The target was a DUF982 domain-containing protein from an unclassified Mesorhizobium.

Target sequence: MATHWFVPPVFVKSETGVRHGCNNARAALEQLKTWTRRGPRWHKAVTLCLSDLEGDPIDPQVVRKAFEAAAKEAKMYLSPE

Starting antibody Fv, numbered sequentially along each chain: VH: QVQLQESGPGLVKPSETLSLTCTVSGFSISSSALHWVRQAPGKGLEWLGVIYDGGTATYNTPFTSRLTISVDTSKNQFSLKLSSVTAADTAVYYCAREYGDYFGHWGQGTLVTVSS VL: EIVLTQSPDFQSVTPKEKVTITCRASQSVDGRLHWYQQKPDQSPKLLIKFAKSLQSGIPSRFSGSGSGTDFTLTINSLEAEDAATYYCQQNWDSTYTFGQGTKLEIK

Predicted starting complex, target first:
Amino acid sequence: MATHWFVPPVFVKSETGVRHGCNNARAALEQLKTWTRRGPRWHKAVTLCLSDLEGDPIDPQVVRKAFEAAAKEAKMYLSPE
Amino acid sequence: QVQLQESGPGLVKPSETLSLTCTVSGFSISSSALHWVRQAPGKGLEWLGVIYDGGTATYNTPFTSRLTISVDTSKNQFSLKLSSVTAADTAVYYCAREYGDYFGHWGQGTLVTVSS
Amino acid sequence: EIVLTQSPDFQSVTPKEKVTITCRASQSVDGRLHWYQQKPDQSPKLLIKFAKSLQSGIPSRFSGSGSGTDFTLTINSLEAEDAATYYCQQNWDSTYTFGQGTKLEIK
Repeated sequence: MATHWFVPPVFVKSETGVRHGCNNARAALEQLKTWTRRGPRWHKAVTLCLSDLEGDPIDPQVVRKAFEAAAKEAKMYLSPE
Repeated sequence: QVQLQESGPGLVKPSETLSLTCTVSGFSISSSALHWVRQAPGKGLEWLGVIYDGGTATYNTPFTSRLTISVDTSKNQFSLKLSSVTAADTAVYYCAREYGDYFGHWGQGTLVTVSS
Repeated sequence: EIVLTQSPDFQSVTPKEKVTITCRASQSVDGRLHWYQQKPDQSPKLLIKFAKSLQSGIPSRFSGSGSGTDFTLTINSLEAEDAATYYCQQNWDSTYTFGQGTKLEIK
């Protein structure tokens, strides 16, 4: 199994306000691709997700932290509560 | 095949602007971060800055007032301009691709000498 | 901002010996530390990514360990071709720094 779980998941919203729980790099990348705010943290998260999915697997906490930072930068982050 | 190639003048006069271009092939710029790194003769590697697709750039703090990095995705090129150069800017300049948090691909480097 | 300090700066080593190079970060970078080899008049070459993962095509005599602030590159049985300068690199919070380098020479 090449999929690694984020623990805990990262929760984000869509452009329409729908909540999404992202617990792996593929789910994170799917959300990242829909965002229009693409700063430095967005680019880092995308490259880490792609490297994890297409190259050698990466520690899921590294990918998770990068995705969480991108979500906060883009104002898409939702607290777990 | 991923390739990066630096080009530009090898000699620049003090106080003028150092200008370099990196031509890339074999990968999508939109999914990569593109870097400039330099190395003064006999010294270590020094990160200068990064640019992403869409033109967002981040520079190493000492260079924020003098350094501009730009990208032209239609030409598969990104560029460096360093203004007000001195002898301290004499170095080999590398372009490098970041894909996945590390510099997996580098250009061969080009020496730029700052001299009267 | 994040300073990487390598040790030693220079080492002259005998072939077949085990070599250990350290890199200390001024603050935690988790596992986001990468190692490069640079031979004279050549571009840097990625050796180890994410502290521990050997890049494709790199001989198994190279290995890496560590997390947080303390990292180690090990060459288990040094070959003559390993004479080079070695750099650690981090990019925590989208800023990038290299260690000052460790030069290895063969006796």

The structures and binding effects described here, however plausible, were computed rather than measured.

## Candidate 1: light-chain F50→H

The first swap, light-chain F50→H, put a smaller, more polar ring in CDR-L2. The starting design served as the template, and because it could not be placed reliably on the target, the partners of F50 were unknown. The candidate scored below the template. Its placement was also uncertain, so no contact explained the difference.

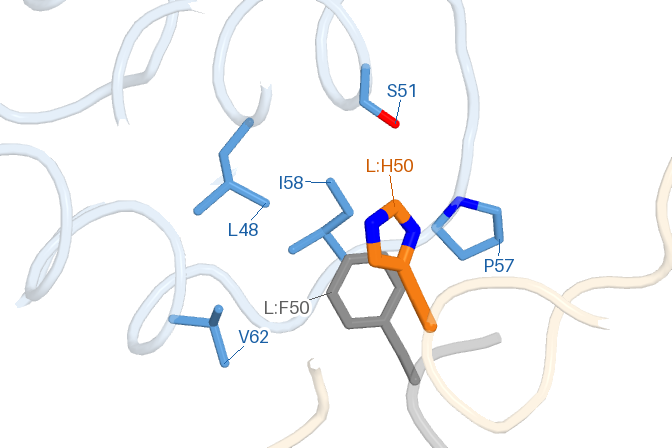
Light-chain F50→H, with the old side chain in gray, the new one in orange and target L48, S51, P57, I58 and V62 in blue. These views use one predicted model apiece and draw its polar contacts as dashes; the text follows the consensus of the predictions, so the two can differ.

## Candidate 2: heavy-chain D101→M

Heavy-chain D101→M replaced a CDR-H3 aspartate, whose contacts were likewise undefined, with a flexible hydrophobic residue. The swap was predicted to be deleterious. No dependable binding mode emerged, although the loss of a negative charge was one possible cause.

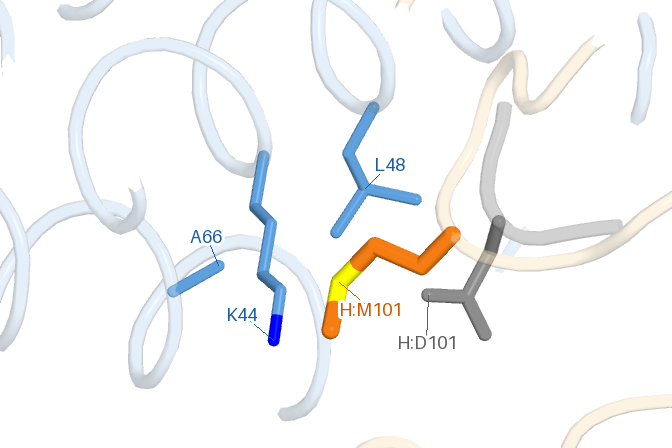
Heavy-chain D101→M, shown with target K44, L48 and A66.

## Candidate 3: heavy-chain E98→N

In the same loop, heavy-chain E98→N exchanged a glutamate with no assignable partner for a shorter, neutral amide. This was expected to hurt binding. The complex remained poorly defined, and the effects of charge and length could not be separated.

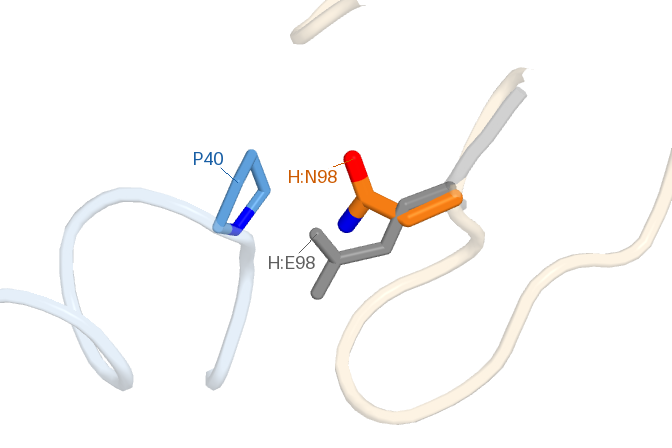
Heavy-chain E98→N near target P40, with the old binder laid onto the new pose.

## Candidate 4: heavy-chain E98→T

Heavy-chain E98→T put a small, branched, hydroxyl-bearing residue in place of that same glutamate. The candidate scored below the template, again without a trustworthy structure. Taken together, the two swaps suggested that this position needed the charge of glutamate, its reach, or both.

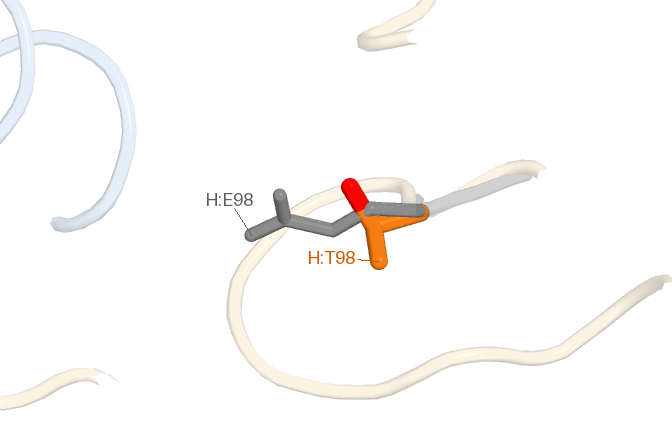
Heavy-chain E98→T, with the old binder laid onto the new pose and no target residue close enough to draw.

## Candidate 5: light-chain N91→E

Light-chain N91→E introduced an acid into CDR-L3, replacing an asparagine whose position relative to the target was unresolved. The swap was predicted to destabilize the complex, and the starting design remained the template. There were no reliable contacts to show why.

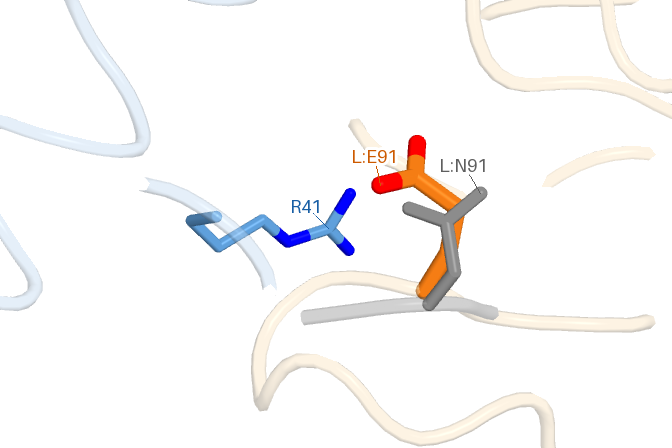
Light-chain N91→E near target R41, with the old binder laid onto the new pose.

## Candidate 6: heavy-chain D53→A

Heavy-chain D53→A trimmed a CDR-H2 aspartate, also without known partners, to a methyl group. This candidate scored far above the starting design and became the template.

The antibody now took up a well-defined position in the model. Heavy-chain A53 rested against T47, on a target helix, and hydrogen bonded to it through its own backbone. A carboxylate is costly to strip of water unless suitable partners compensate, so aspartate had probably opposed this close approach, whereas alanine could sit snugly against the helix.

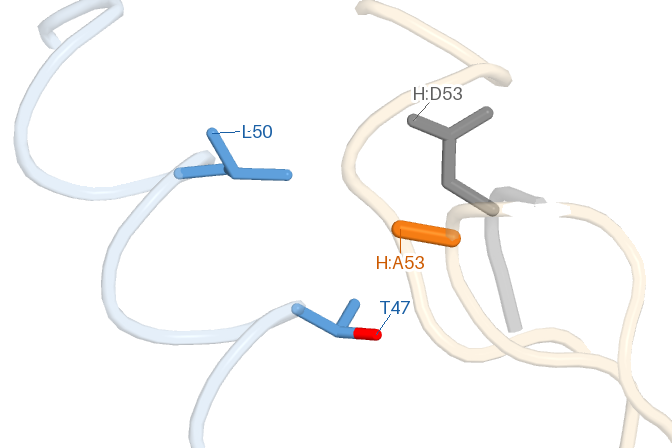
Heavy-chain D53→A beside target T47 and L50, with the old binder laid onto the new pose.

## Candidate 7: heavy-chain A53→Y

Heavy-chain A53→Y placed a large aromatic ring where alanine had packed against and hydrogen bonded to target T47. The swap was expected to hurt, so alanine stayed.

The tyrosine lay against target W42 and V46 instead, and the antibody shifted. Light-chain D30 gained a salt bridge to target K65, but heavy-chain S28 lost its hydrogen bond to target E54, and heavy-chain S31 and Y52 came away from target L50 and K44, respectively. The ring apparently found room only by displacing its neighbors. Of the residues tried here, the small, uncharged one fitted best.

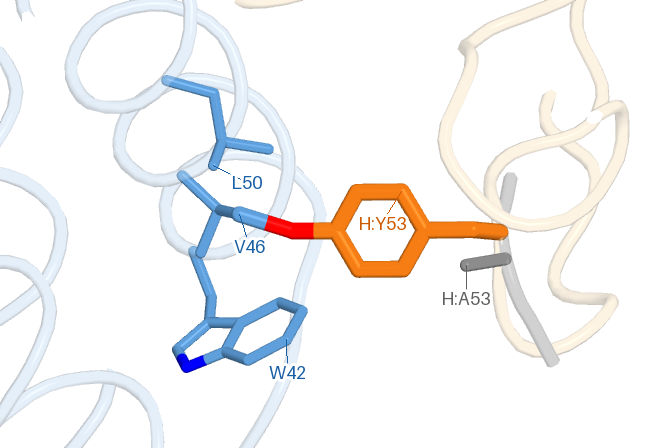
Heavy-chain A53→Y with target W42, V46 and L50, the old binder laid onto the new pose.

## Candidate 8: light-chain D93→P

Light-chain D93→P altered a CDR-L3 residue that only grazed target R41. It was predicted to be strongly deleterious, and the antibody could no longer be placed with confidence. So faint a contact hardly explained the size of the effect. Proline restricts the backbone and removes an amide hydrogen, so it may have distorted the loop.

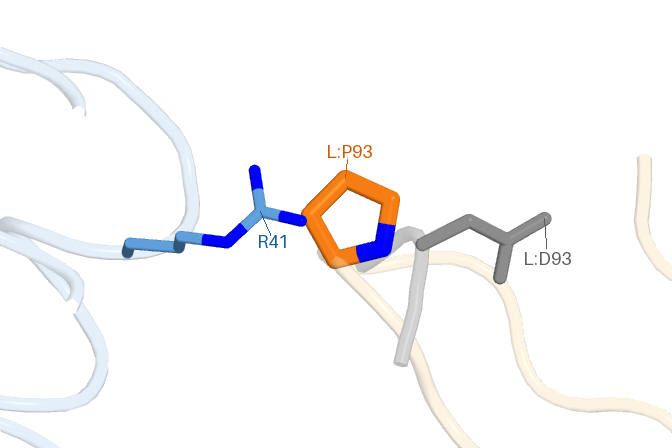
Light-chain D93→P near target R41, with the variant laid onto the template's pose.

## Candidate 9: heavy-chain G100→D

Heavy-chain G100→D added an acidic side chain to a CDR-H3 glycine whose backbone hydrogen bonded to target K44. The candidate scored far below the template and had no settled binding mode. An acid near a lysine can look attractive, but the loop probably needed glycine's small size or unusual backbone freedom to approach the target.

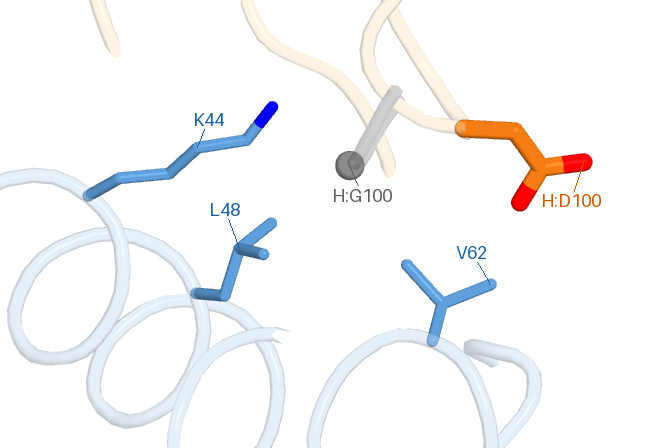
Heavy-chain G100→D, shown with target K44, L48 and V62.

## Candidate 10: light-chain Y96→T

Light-chain Y96→T removed a CDR-L3 ring that made only glancing contact with target K44. The swap was predicted to destabilize the complex severely, leaving its geometry uncertain. Direct contacts did not account for this. A residue at this end of CDR-L3 often packs between the two variable domains, so the tyrosine may have supported the shape of the binding site.

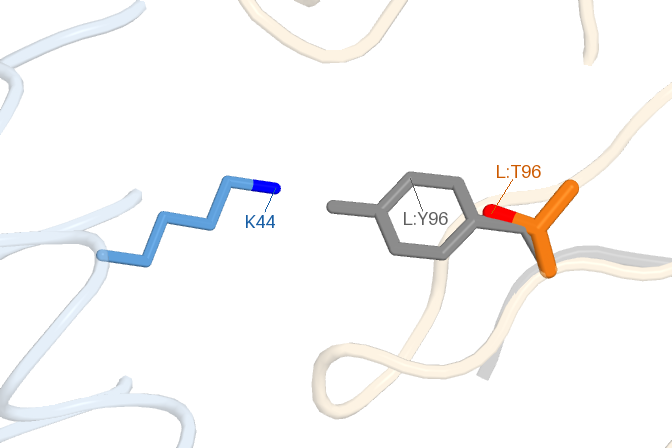
Light-chain Y96→T near target K44, with the variant laid onto the template's pose.

## Candidate 11: light-chain R32→D

Light-chain R32→D reversed the charge of a CDR-L1 arginine that sat close to target K44. The swap was predicted to be beneficial and joined heavy-chain D53→A in the template.

The new aspartate formed a salt bridge with target K65, so the gain plausibly came from turning repulsion into attraction beside the target's lysines. Heavy-chain contacts also rearranged. The backbone of S31 hydrogen bonded to target S51, while Y99 packed against that serine and bonded to its backbone. In exchange, heavy-chain S28 and S31 gave up hydrogen bonds to target E54, and heavy-chain R97 lost its salt bridge to target D56.

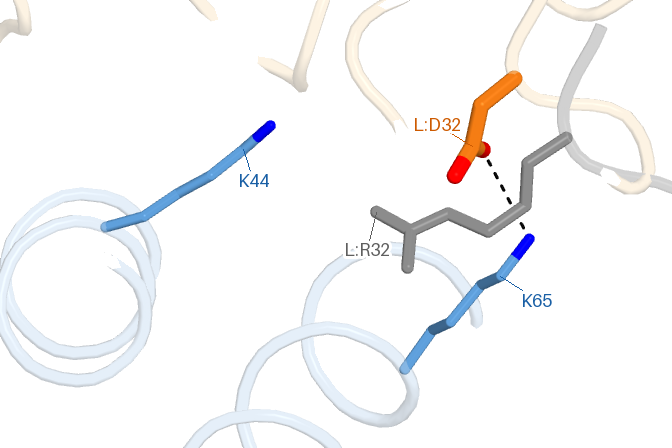
Light-chain R32→D, shown with target K44 and K65.

## Candidate 12: heavy-chain A33→N

Heavy-chain A33→N enlarged a CDR-H1 alanine that just brushed target T47. This was expected to hurt binding badly, and the model no longer gave a clear orientation. A light contact need not mean spare room: the larger, polar amide may have crowded the helix or the adjacent antibody loops.

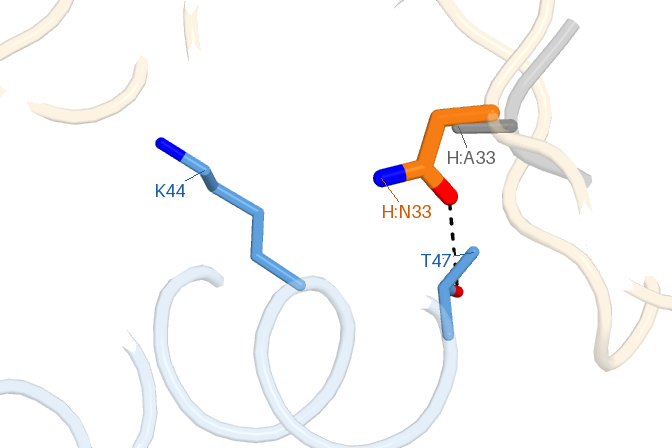
Heavy-chain A33→N, shown with target K44 and T47.

## Candidate 13: heavy-chain Y99→V

Heavy-chain Y99→V replaced a CDR-H3 tyrosine that lay against target S51, D56 and I58 and hydrogen bonded to the backbones of S51 and D56. The candidate scored below the template.

Valine kept only a marginal contact with target I58. Heavy-chain S31 traded its bond to target S51 for one to E54, and heavy-chain R97 paired again with target D56, but light-chain D30 lost a salt bridge to target K65. Short and nonpolar, valine probably could neither span the gap nor replace the tyrosine's hydrogen bonds.

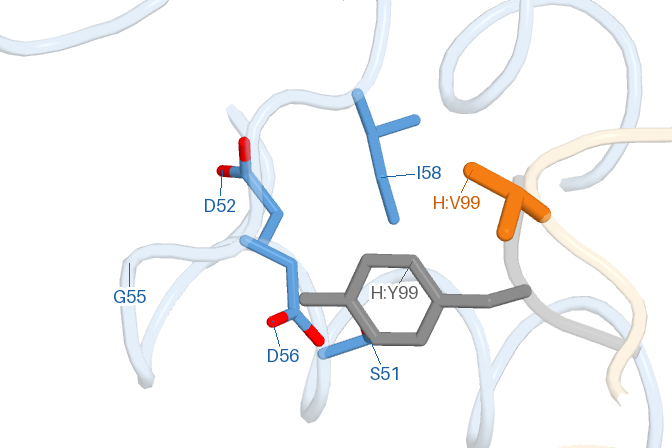
Heavy-chain Y99→V among target S51, D52, G55, D56 and I58.

## Candidate 14: heavy-chain D101→T

Heavy-chain D101→T neutralized the CDR-H3 aspartate that, in this template, formed a salt bridge with target K44. The swap was predicted to destabilize the complex.

Threonine only skimmed target K44 and V62. Heavy-chain R97 gained a salt bridge to target D56 and heavy-chain G100 a backbone hydrogen bond to target K44, while heavy-chain S31 and Y99 let go of target S51. Since methionine had also fared poorly here, the negative charge was the likeliest thing both replacements lacked.

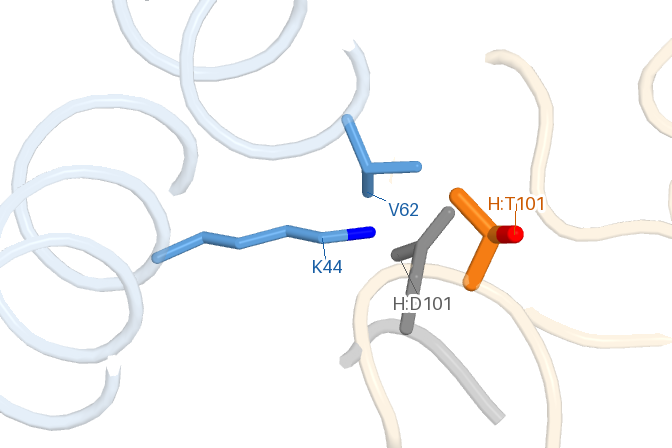
Heavy-chain D101→T, shown with target K44 and V62.

## Candidate 15: heavy-chain Y99→R

Heavy-chain Y99→R put a long, positive side chain in place of the tyrosine that contacted target S51, D56 and I58. The swap was predicted to be roughly neutral, and the template kept its tyrosine.

Arginine formed a salt bridge with target D56, hydrogen bonded to the backbone of P57 and leaned on I58. Heavy-chain S28 and S31 regained target E54, and heavy-chain R97 regained target D56. Against that, heavy-chain S31 lost its bond to target S51, light-chain D30 its salt bridge to target K65, and light-chain W92 its backbone hydrogen bond to target R41. Gains and losses seemed to cancel. Unlike valine, arginine shared tyrosine's reach and ability to donate hydrogen bonds.

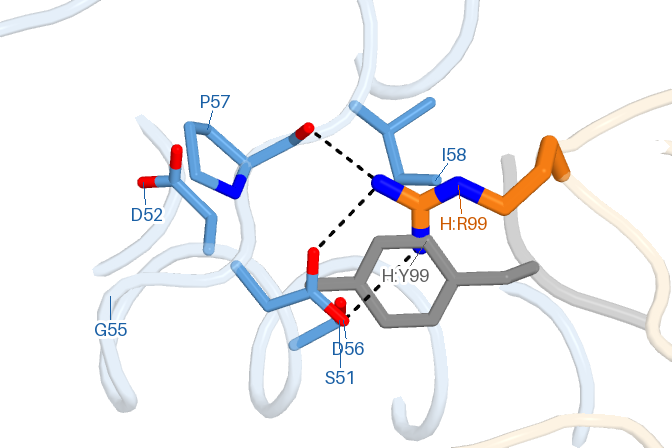
Heavy-chain Y99→R among target S51, D52, G55, D56, P57 and I58.

## Candidate 16: heavy-chain T58→Y

Heavy-chain T58→Y installed an aromatic ring at a CDR-H2 position that had no consistent contact with the target. The swap was predicted to stabilize the complex and was carried forward.

The tyrosine packed against target P40 and H43, whose rings make good partners for an aromatic side chain. Heavy-chain S28 and S31 bonded to target E54 and heavy-chain R97 paired with target D56, while heavy-chain S31 and Y99 released target S51. Similar rearrangements had accompanied candidates that did not improve, so the new packing was the more likely source of the gain. Here a tyrosine appeared to fill open space, whereas at heavy-chain position 53 it had disturbed a close fit.

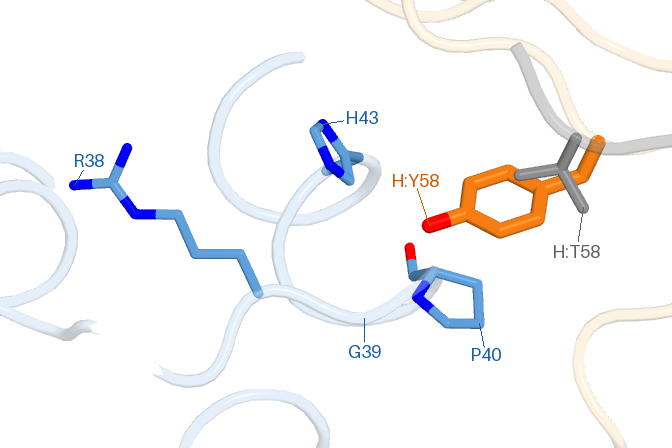
Heavy-chain T58→Y, shown with target R38, G39, P40 and H43.

## The final design and what the predictions favored

The best design overall combined heavy-chain D53→A + heavy-chain T58→Y + light-chain R32→D. It scored far above the start and had a confidently modelled interface.

Final sequence: VH: QVQLQESGPGLVKPSETLSLTCTVSGFSISSSALHWVRQAPGKGLEWLGVIYAGGTAYYNTPFTSRLTISVDTSKNQFSLKLSSVTAADTAVYYCAREYGDYFGHWGQGTLVTVSS VL: EIVLTQSPDFQSVTPKEKVTITCRASQSVDGDLHWYQQKPDQSPKLLIKFAKSLQSGIPSRFSGSGSGTDFTLTINSLEAEDAATYYCQQNWDSTYTFGQGTKLEIK

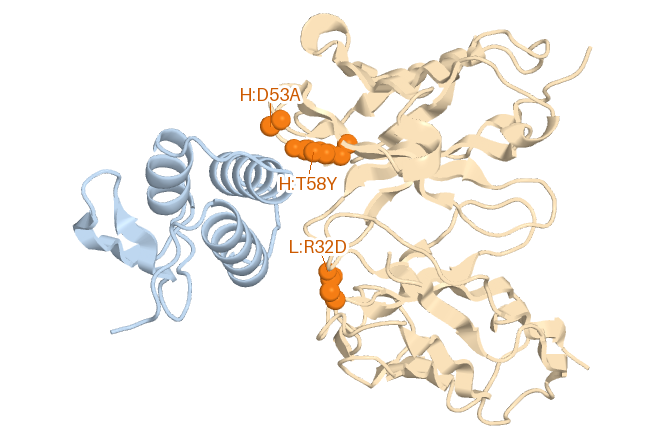
The final complex, with the target in pale blue, the binder in pale orange and the side chains that differ from the start as orange spheres.

The predictions favored a binder that met target K44 and K65 with well-placed acids. Heavy-chain E98 paired with K44, light-chain D32 with K65, and heavy-chain D101 with both. The acidic part of the site called for different partners, with heavy-chain S28 and S31 hydrogen bonding to target E54 and heavy-chain R97 pairing with target D56.

Where the antibody lay closest to the helix, small residues were preferred: alanine at heavy-chain positions 33 and 53 near target T47, and glycine at heavy-chain position 100 beside target K44. Aromatic rings supplied the surrounding packing, with heavy-chain Y52 on target H43 and K44, heavy-chain Y58 on target P40 and H43, and light-chain F50 on target V62. Light-chain S94 added contacts to target P40 and R41. Heavy-chain position 99 suited a long hydrogen-bond donor, either tyrosine or arginine.

The predictions argued against positive charge near the target's lysines, removal of the CDR-H3 acids, and bulk or charge at the tight positions. They also disfavored each swap tried in CDR-L3, even at light-chain D93 and Y96, which scarcely met the target but may have held the binding site in shape.